The binder covers a largely helical surface on a putative acyl carrier protein homolog from Mycoplasmatota, where several leucines lie among acidic side chains and a lysine. The binder is an antibody Fv, with residues numbered sequentially along each chain. All structures and binding outcomes are computational predictions, plausible but not experimentally measured.

Target sequence: MNVRDVILKELRKFSNKEISDDSNIKDLNIDSLDLLQLVVTLEKNMQISISDEELLSIKTVKDIINIINKKKN

Starting design: VH: EVKLEESGGGLVQPGGSMKLSCVASGFEVGDEYMNWVRQSPEKGLEWVAEIKPKKRGSGTHYAESVKGRFTISRDDSKSSVYLQMNNLRPEDTGIYYCTRFGFWAFDYWGQGTLVTVSA VL: DIVLTQSPASLAVSLGQRATISCRASESVKLHTLNFLNWFQQKPGQPPKLLIYSASYLESGVPARFSGSGSGTDFSLNIHPMEEDDIAMYFCQQIKSLPITFGGGTKLEIK

Binder residues are marked heavy or light, and unmarked residues belong to the target. Initially, CDR-H2 faces Asp31 and Asp34, CDR-H3 lies across Ser32 and Leu35, and the light chain covers the helix bearing Asp52 and Leu56. Each step is made on, and compared with, the best design so far.

The first step, heavy p.Arg56Lys, replaces a CDR-H2 arginine that forms salt bridges with Asp31 and Asp34. The model suggests that recognition is essentially unaffected, and the starting design stays. Lysine retains the Asp34 bridge, rests against Asp31 and hydrogen-bonds to the Asn29 backbone, so one cation appears to substitute for the other.

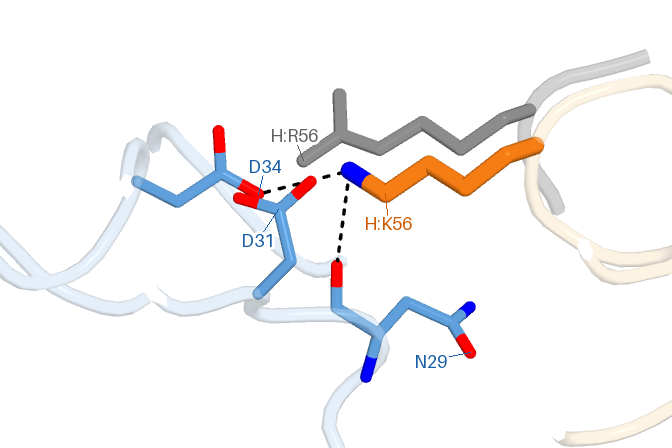
Heavy p.Arg56Lys, with the old side chain (gray) overlaid on the pose of the new (orange), beside target Asn29, Asp31 and Asp34 (blue). Only one of the repeated predictions is pictured each time, with dashes for its possible hydrogen bonds; the discussion ignores those that don't recur across predictions.

Heavy p.Asp31Asn neutralizes a CDR-H1 residue that only grazes Asn29. Following this edit, the target is predicted to be bound about as well as before, and the edit is not kept. Asparagine makes the same marginal contact, which probably explains why the charge matters little.

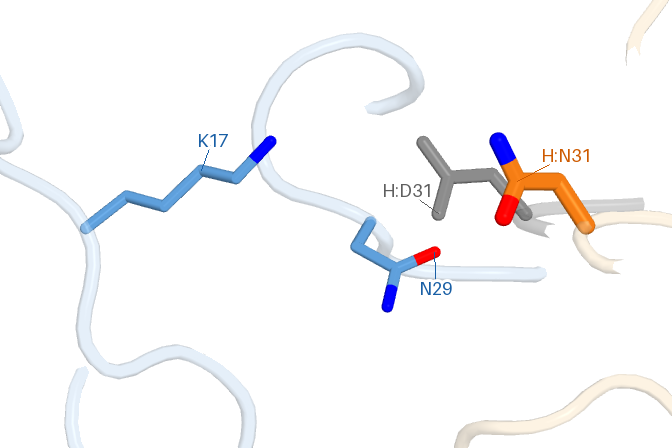
Heavy p.Asp31Asn with target Lys17 and Asn29.

Heavy p.Phe103His alters a CDR-H3 residue that lies against Ile25, Lys26, Ile30, Asp31, Ser32 and Leu35, its backbone hydrogen-bonded to Ser32. The edit is expected to weaken binding greatly and is dropped. The variant cannot be placed reliably, but a smaller, polar ring plausibly suits the isoleucines and leucine poorly.

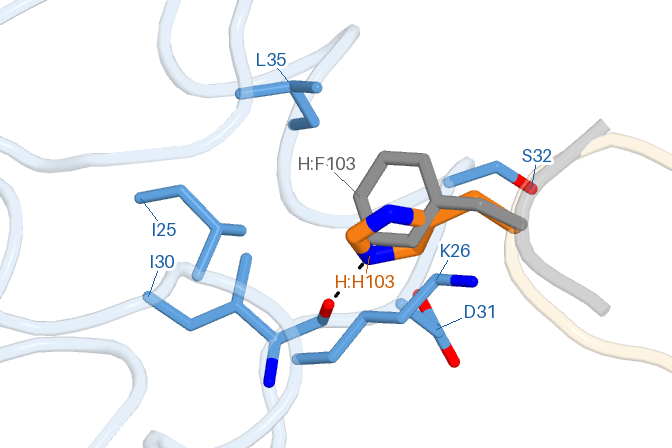
Heavy p.Phe103His with target Ile25, Lys26, Ile30, Asp31, Ser32 and Leu35.

The next change, heavy p.Arg56Leu, removes the charge paired with Asp31 and Asp34. The predicted outcome is a steep decline, and arginine stays. No dependable pose emerges, although the contrast with lysine suggests that these aspartates need a positive partner here.

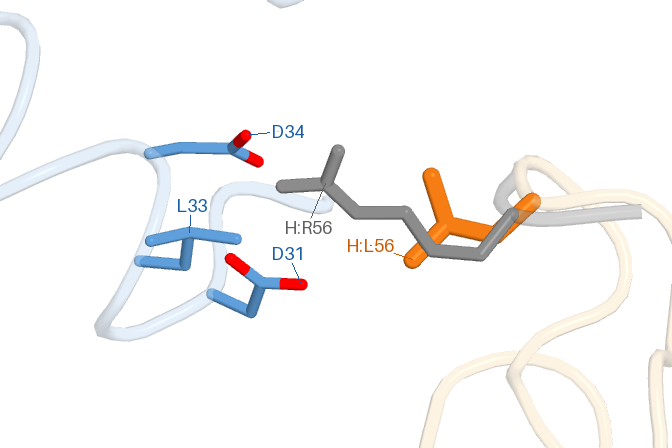
Heavy p.Arg56Leu, overlaid on the earlier pose, with target Asp31, Leu33 and Asp34.

Consider heavy p.Asp31Asn and heavy p.Arg56Lys together, replacing the aspartate that skims Asn29 and the arginine that bridges Asp31 and Asp34. Computed affinity is neither raised nor lowered appreciably, so the pair is set aside. The asparagine has no stable contact and the lysine makes both salt bridges, apparently preserving the important charge pairing.

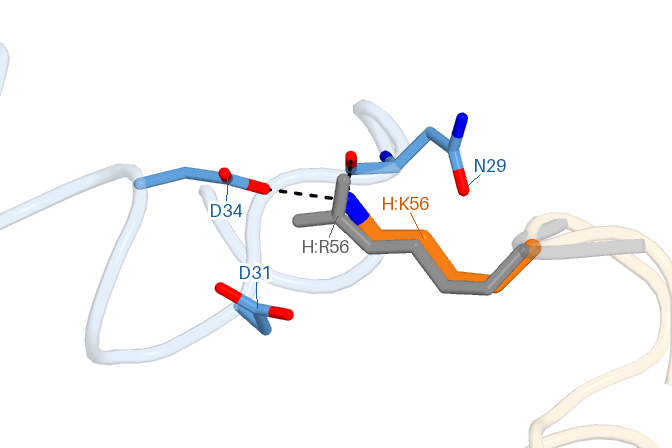
Heavy p.Arg56Lys, with the old binder overlaid on the new pose, near target Asn29, Asp31 and Asp34.

Heavy p.Asp107Trp, at a CDR-H3 aspartate in faint contact with Lys26, gives a much worse predicted binder and is discarded. The pose is uncertain, and so slight an original contact does not explain the loss. The aspartate may support the loop's shape, or tryptophan may be too bulky.

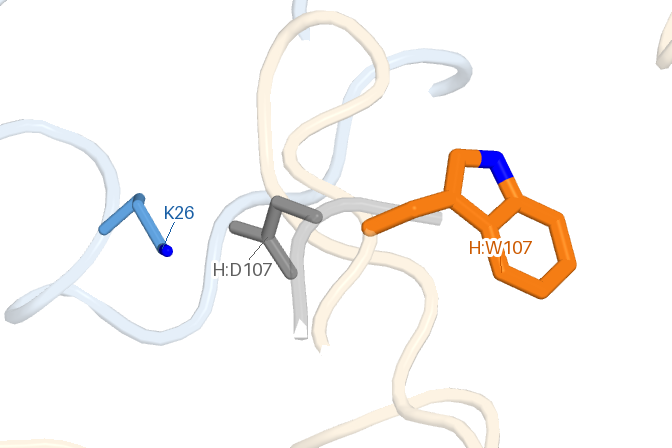
Heavy p.Asp107Trp, overlaid on the earlier pose, with target Lys26.

Heavy p.Arg56Asn removes the partner of Asp31 and Asp34, while light p.Thr33His replaces a CDR-L1 threonine hydrogen-bonded to Asp52. The model suggests that the pair hinders recognition, and neither is kept. The new contacts are unresolved. Loss of the cation would agree with the leucine result, but the histidine may also contribute.

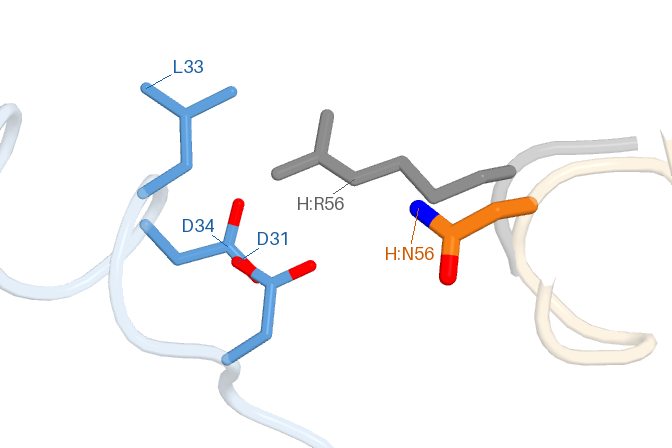
Heavy p.Arg56Asn, overlaid on the earlier pose, with target Asp31, Leu33 and Asp34.

Heavy p.Phe103Tyr adds a hydroxyl to the ring beside Ile30 and Leu35, and light p.Leu34Arg replaces a CDR-L1 leucine touching Asp52, Leu55 and Leu56. Following these edits, the target is predicted to be bound far less well, and both are dropped. No trustworthy pose results. Each edit brings polarity into a largely nonpolar contact, so either could be responsible.

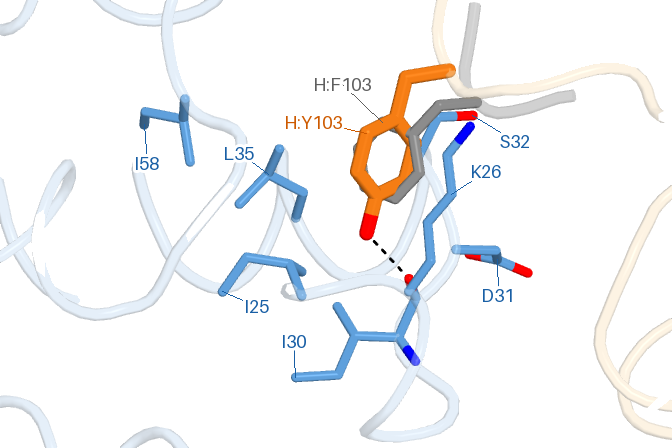
Heavy p.Phe103Tyr with target residues including Ile25, Ile30, Leu35 and Ile58.

Heavy p.Trp104His shrinks the CDR-H3 ring that spans Ser32, Leu35, Leu55 and Leu56. It is expected to weaken binding sharply, so tryptophan remains. The model settles on no clear arrangement, but histidine probably offers too little hydrophobic surface to cover these leucines.

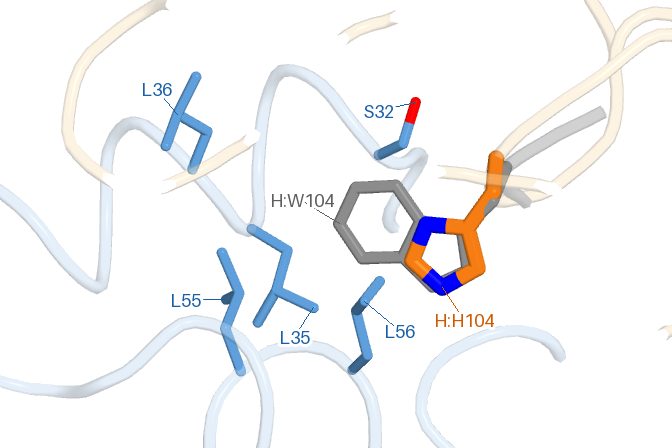
Heavy p.Trp104His with target Ser32, Leu35, Leu36, Leu55 and Leu56.

Another change, heavy p.Lys55Arg, affects a CDR-H2 lysine that leans on Asn29, hydrogen-bonds to the Phe14 and Asn29 backbones and pairs with Asp34. The computed outcome is essentially no change, and the edit is not adopted. Arginine keeps only the Asn29 contacts, and light Ser54 leaves Leu56, suggesting that the lost interactions contribute little.

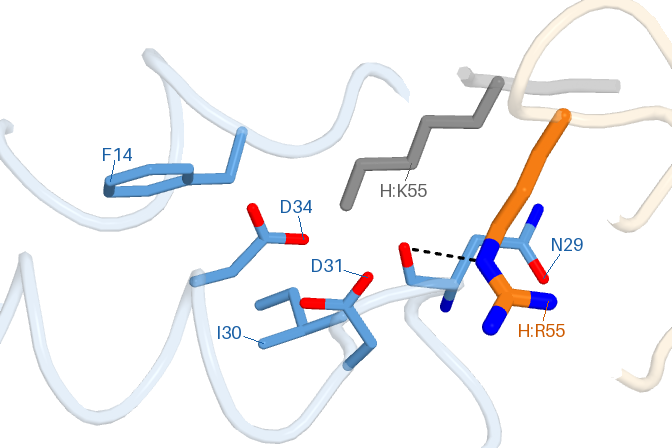
Heavy p.Lys55Arg with target Phe14, Asn29, Ile30, Asp31 and Asp34.

Consider heavy p.Arg100Glu, which reverses a CDR-H3 charge close to the likewise positive Lys26, with light p.Leu34Tyr, which enlarges the residue against Asp52, Leu55 and Leu56. Predicted affinity is lowered, and both are rejected. With no reliable structure the cause is open: tyrosine may crowd the helix, or the arginine may support its own loop.

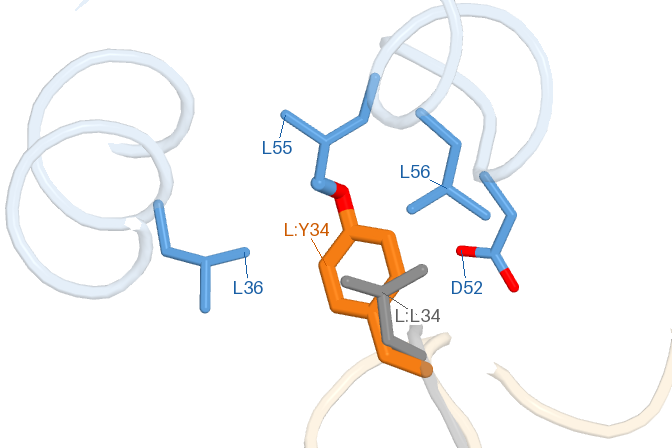
Light p.Leu34Tyr with target Leu36, Asp52, Leu55 and Leu56.

Heavy p.Arg100Tyr and heavy p.Asp107Ser remove two opposite CDR-H3 charges near Lys26: a worse binder by prediction, and not retained. The contacts cannot be assigned. Any relief of repulsion from Lys26 seems outweighed, perhaps because one or both original residues help organize the loop.

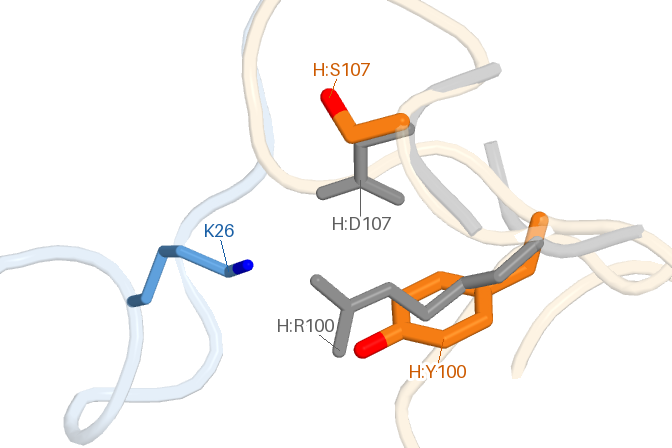
Heavy p.Arg100Tyr and heavy p.Asp107Ser, overlaid on the earlier pose, with target Lys26.

Heavy p.Phe103Tyr, at the ring contacting Ile25, Ile30 and Leu35, is now combined with light p.Ser54Arg, at a CDR-L2 serine touching Leu56. The model suggests that these edits severely hinder recognition, and neither is kept. The pose is again undetermined. The tyrosine shared with an earlier large loss casts suspicion on its hydroxyl, although it is never tested alone.

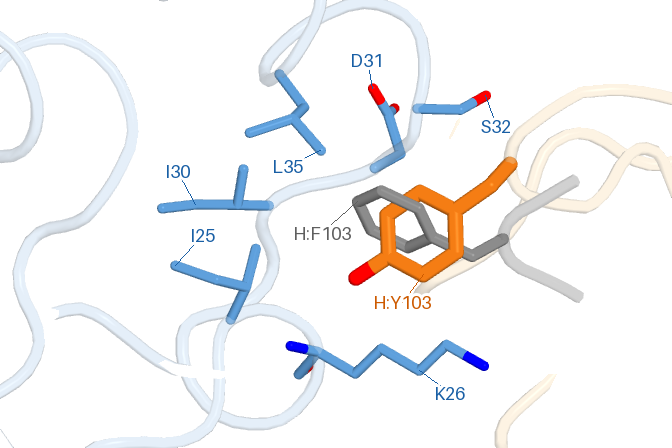
Heavy p.Phe103Tyr with target Ile25, Lys26, Ile30, Asp31, Ser32 and Leu35.

Heavy p.Glu32Asp shortens a CDR-H1 residue that brushes Lys26. Alongside it, light p.Tyr57Phe alters a CDR-L2 tyrosine that covers Asp52, Glu53 and Leu56 and hydrogen-bonds to the Glu53 backbone. Following these edits, the target is predicted to be bound better, and both are carried forward. The aspartate forms a salt bridge with Lys26, while phenylalanine keeps the packing without the hydrogen bond. Heavy Tyr33 loses its hydrogen bond to Asp31, and light Ser54 its contact with Leu56. The new bridge is a plausible cause, but the edits are not separated.

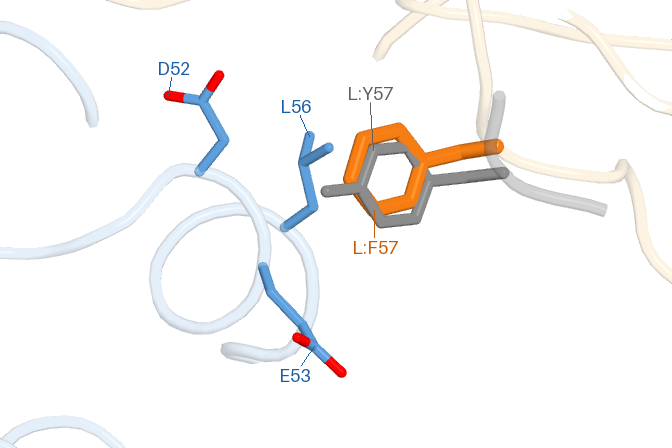
Light p.Tyr57Phe with target Asp52, Glu53 and Leu56.

In CDR-H2, heavy p.Pro53Met replaces a proline with no consistent target contact, and heavy p.Lys55Gly removes the lysine engaging Asn29 and Asp34. The pair is expected to improve binding and joins the best design so far. Methionine lies along Asn29, Ile30 and Asp31, while glycine scarcely reaches Asn29. Heavy Tyr33 again touches and hydrogen-bonds to Asp31, light Leu31 meets Leu36, and heavy Phe103 leaves Ile25. Added packing, a more flexible loop or both may outweigh the lost salt bridge.

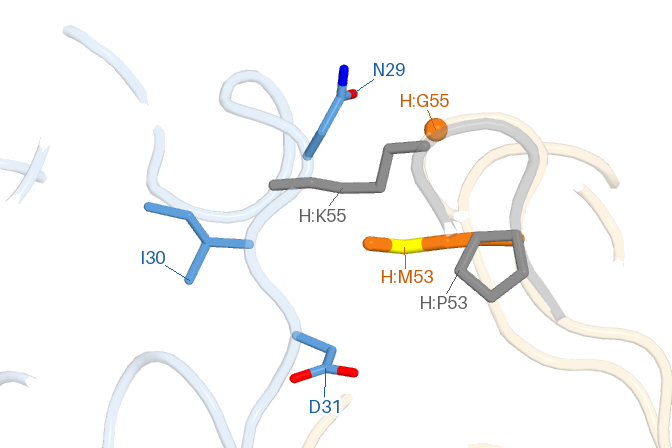
Heavy p.Lys55Gly and heavy p.Pro53Met, with the old binder overlaid on the new pose, near target Asn29, Ile30 and Asp31.

A change is then made in CDR-H3: heavy p.Trp104Met, at the ring now resting on Ser32, Leu55 and Leu56. The modelled outcome is a large decline, and the edit is dropped. No convincing pose is found. Taken with the histidine result, this suggests that the site needs a broad ring as well as hydrophobicity.

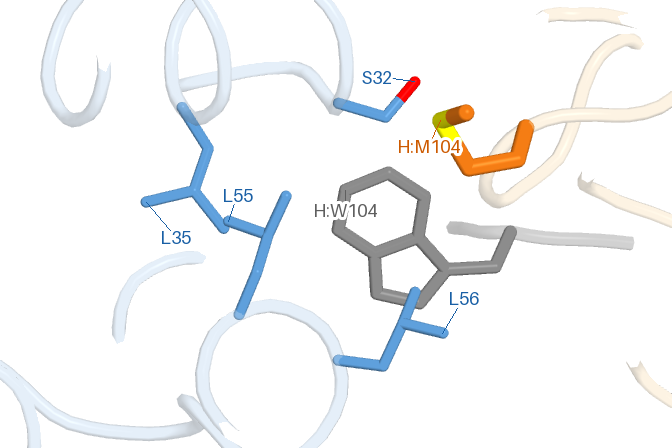
Heavy p.Trp104Met with target Ser32, Leu35, Leu55 and Leu56.

Consider heavy p.Arg56Lys on the current design, where arginine still bridges Asp31 and Asp34. Predicted affinity is raised, and the edit is kept. Lysine lies against Asp31 and pairs with Asp34, while heavy Phe103 gains contact with Ile30. Similar lysine contacts bring no gain in the first step, so they do not explain the difference, which may reflect the edited loop around them.

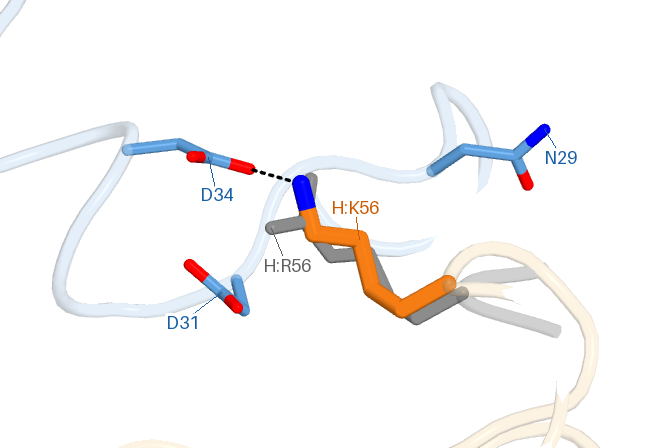
Heavy p.Arg56Lys with target Asn29, Asp31 and Asp34.

Heavy p.Gly55Lys restores a side chain where glycine grazes Asn29, and heavy p.Phe103Trp enlarges the ring against Lys26, Ile30, Asp31, Ser32 and Leu35: a far worse predicted binder, so neither is adopted. The lysine touches Asn29 and pairs with Asp27, but approaches the positive Lys17. Tryptophan trades Ile30 for Ile25 and keeps the backbone bond to Ser32, while heavy Met53 loses Asn29. Although two like-charge approaches elsewhere disappear, the new repulsion or the shifted packing may cost more.

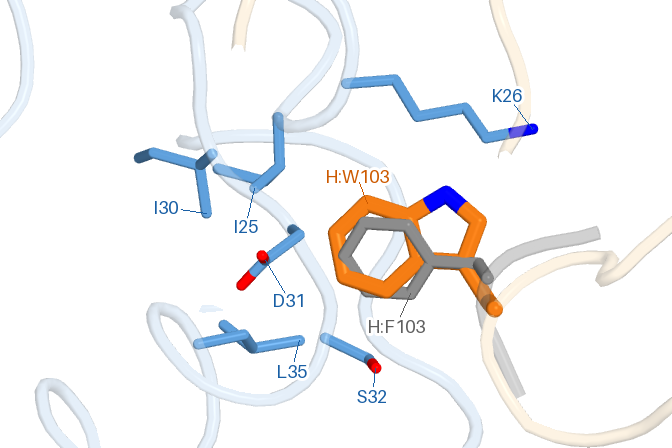
Heavy p.Phe103Trp with target Ile25, Lys26, Ile30, Asp31, Ser32 and Leu35.

The best design overall carries heavy p.Glu32Asp, heavy p.Pro53Met, heavy p.Lys55Gly, heavy p.Arg56Lys and light p.Tyr57Phe. It is predicted to bind far better than the starting design, with moderate confidence in the modelled interface.

Final design: VH: EVKLEESGGGLVQPGGSMKLSCVASGFEVGDDYMNWVRQSPEKGLEWVAEIKMKGKGSGTHYAESVKGRFTISRDDSKSSVYLQMNNLRPEDTGIYYCTRFGFWAFDYWGQGTLVTVSA VL: DIVLTQSPASLAVSLGQRATISCRASESVKLHTLNFLNWFQQKPGQPPKLLIYSASFLESGVPARFSGSGSGTDFSLNIHPMEEDDIAMYFCQQIKSLPITFGGGTKLEIK

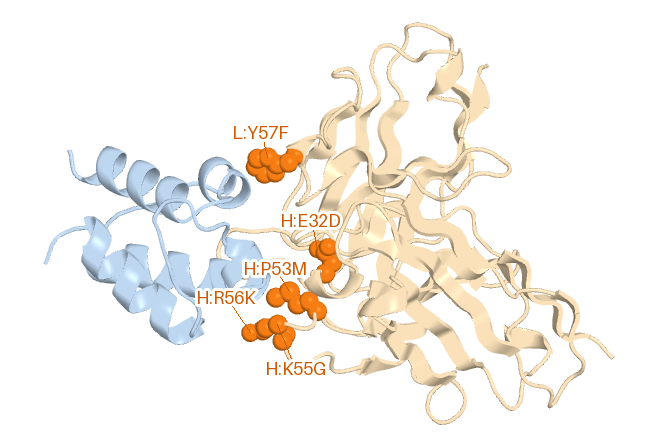
The final complex, with the target pale blue, the binder pale orange and side chains that differ from the start as orange spheres.

Against this target, the predictions favor an aromatic center flanked by complementary charges. Heavy Phe103 covers Ile30, Ser32 and Leu35, and heavy Trp104 reaches Leu55 and Leu56. Heavy position 56 calls for a cation facing Asp31 and Asp34, preferably lysine in the final loop. Two further features are favored as pairs: heavy Asp32 opposite Lys26 with light Phe57 over Leu56, and heavy Met53 along Asn29 to Asp31 with heavy Gly55. Light Thr33 and light Leu34 complete the contact with the Asp52 helix.

The predictions disfavor histidine at either central aromatic position, methionine at heavy 104, an uncharged residue at heavy 56 and tryptophan at heavy 107. On the weaker evidence of combined edits, they also argue against enlarging heavy Phe103, putting bulky or charged residues at light 34 or light 54, and replacing heavy Arg100 merely because it lies near a like charge.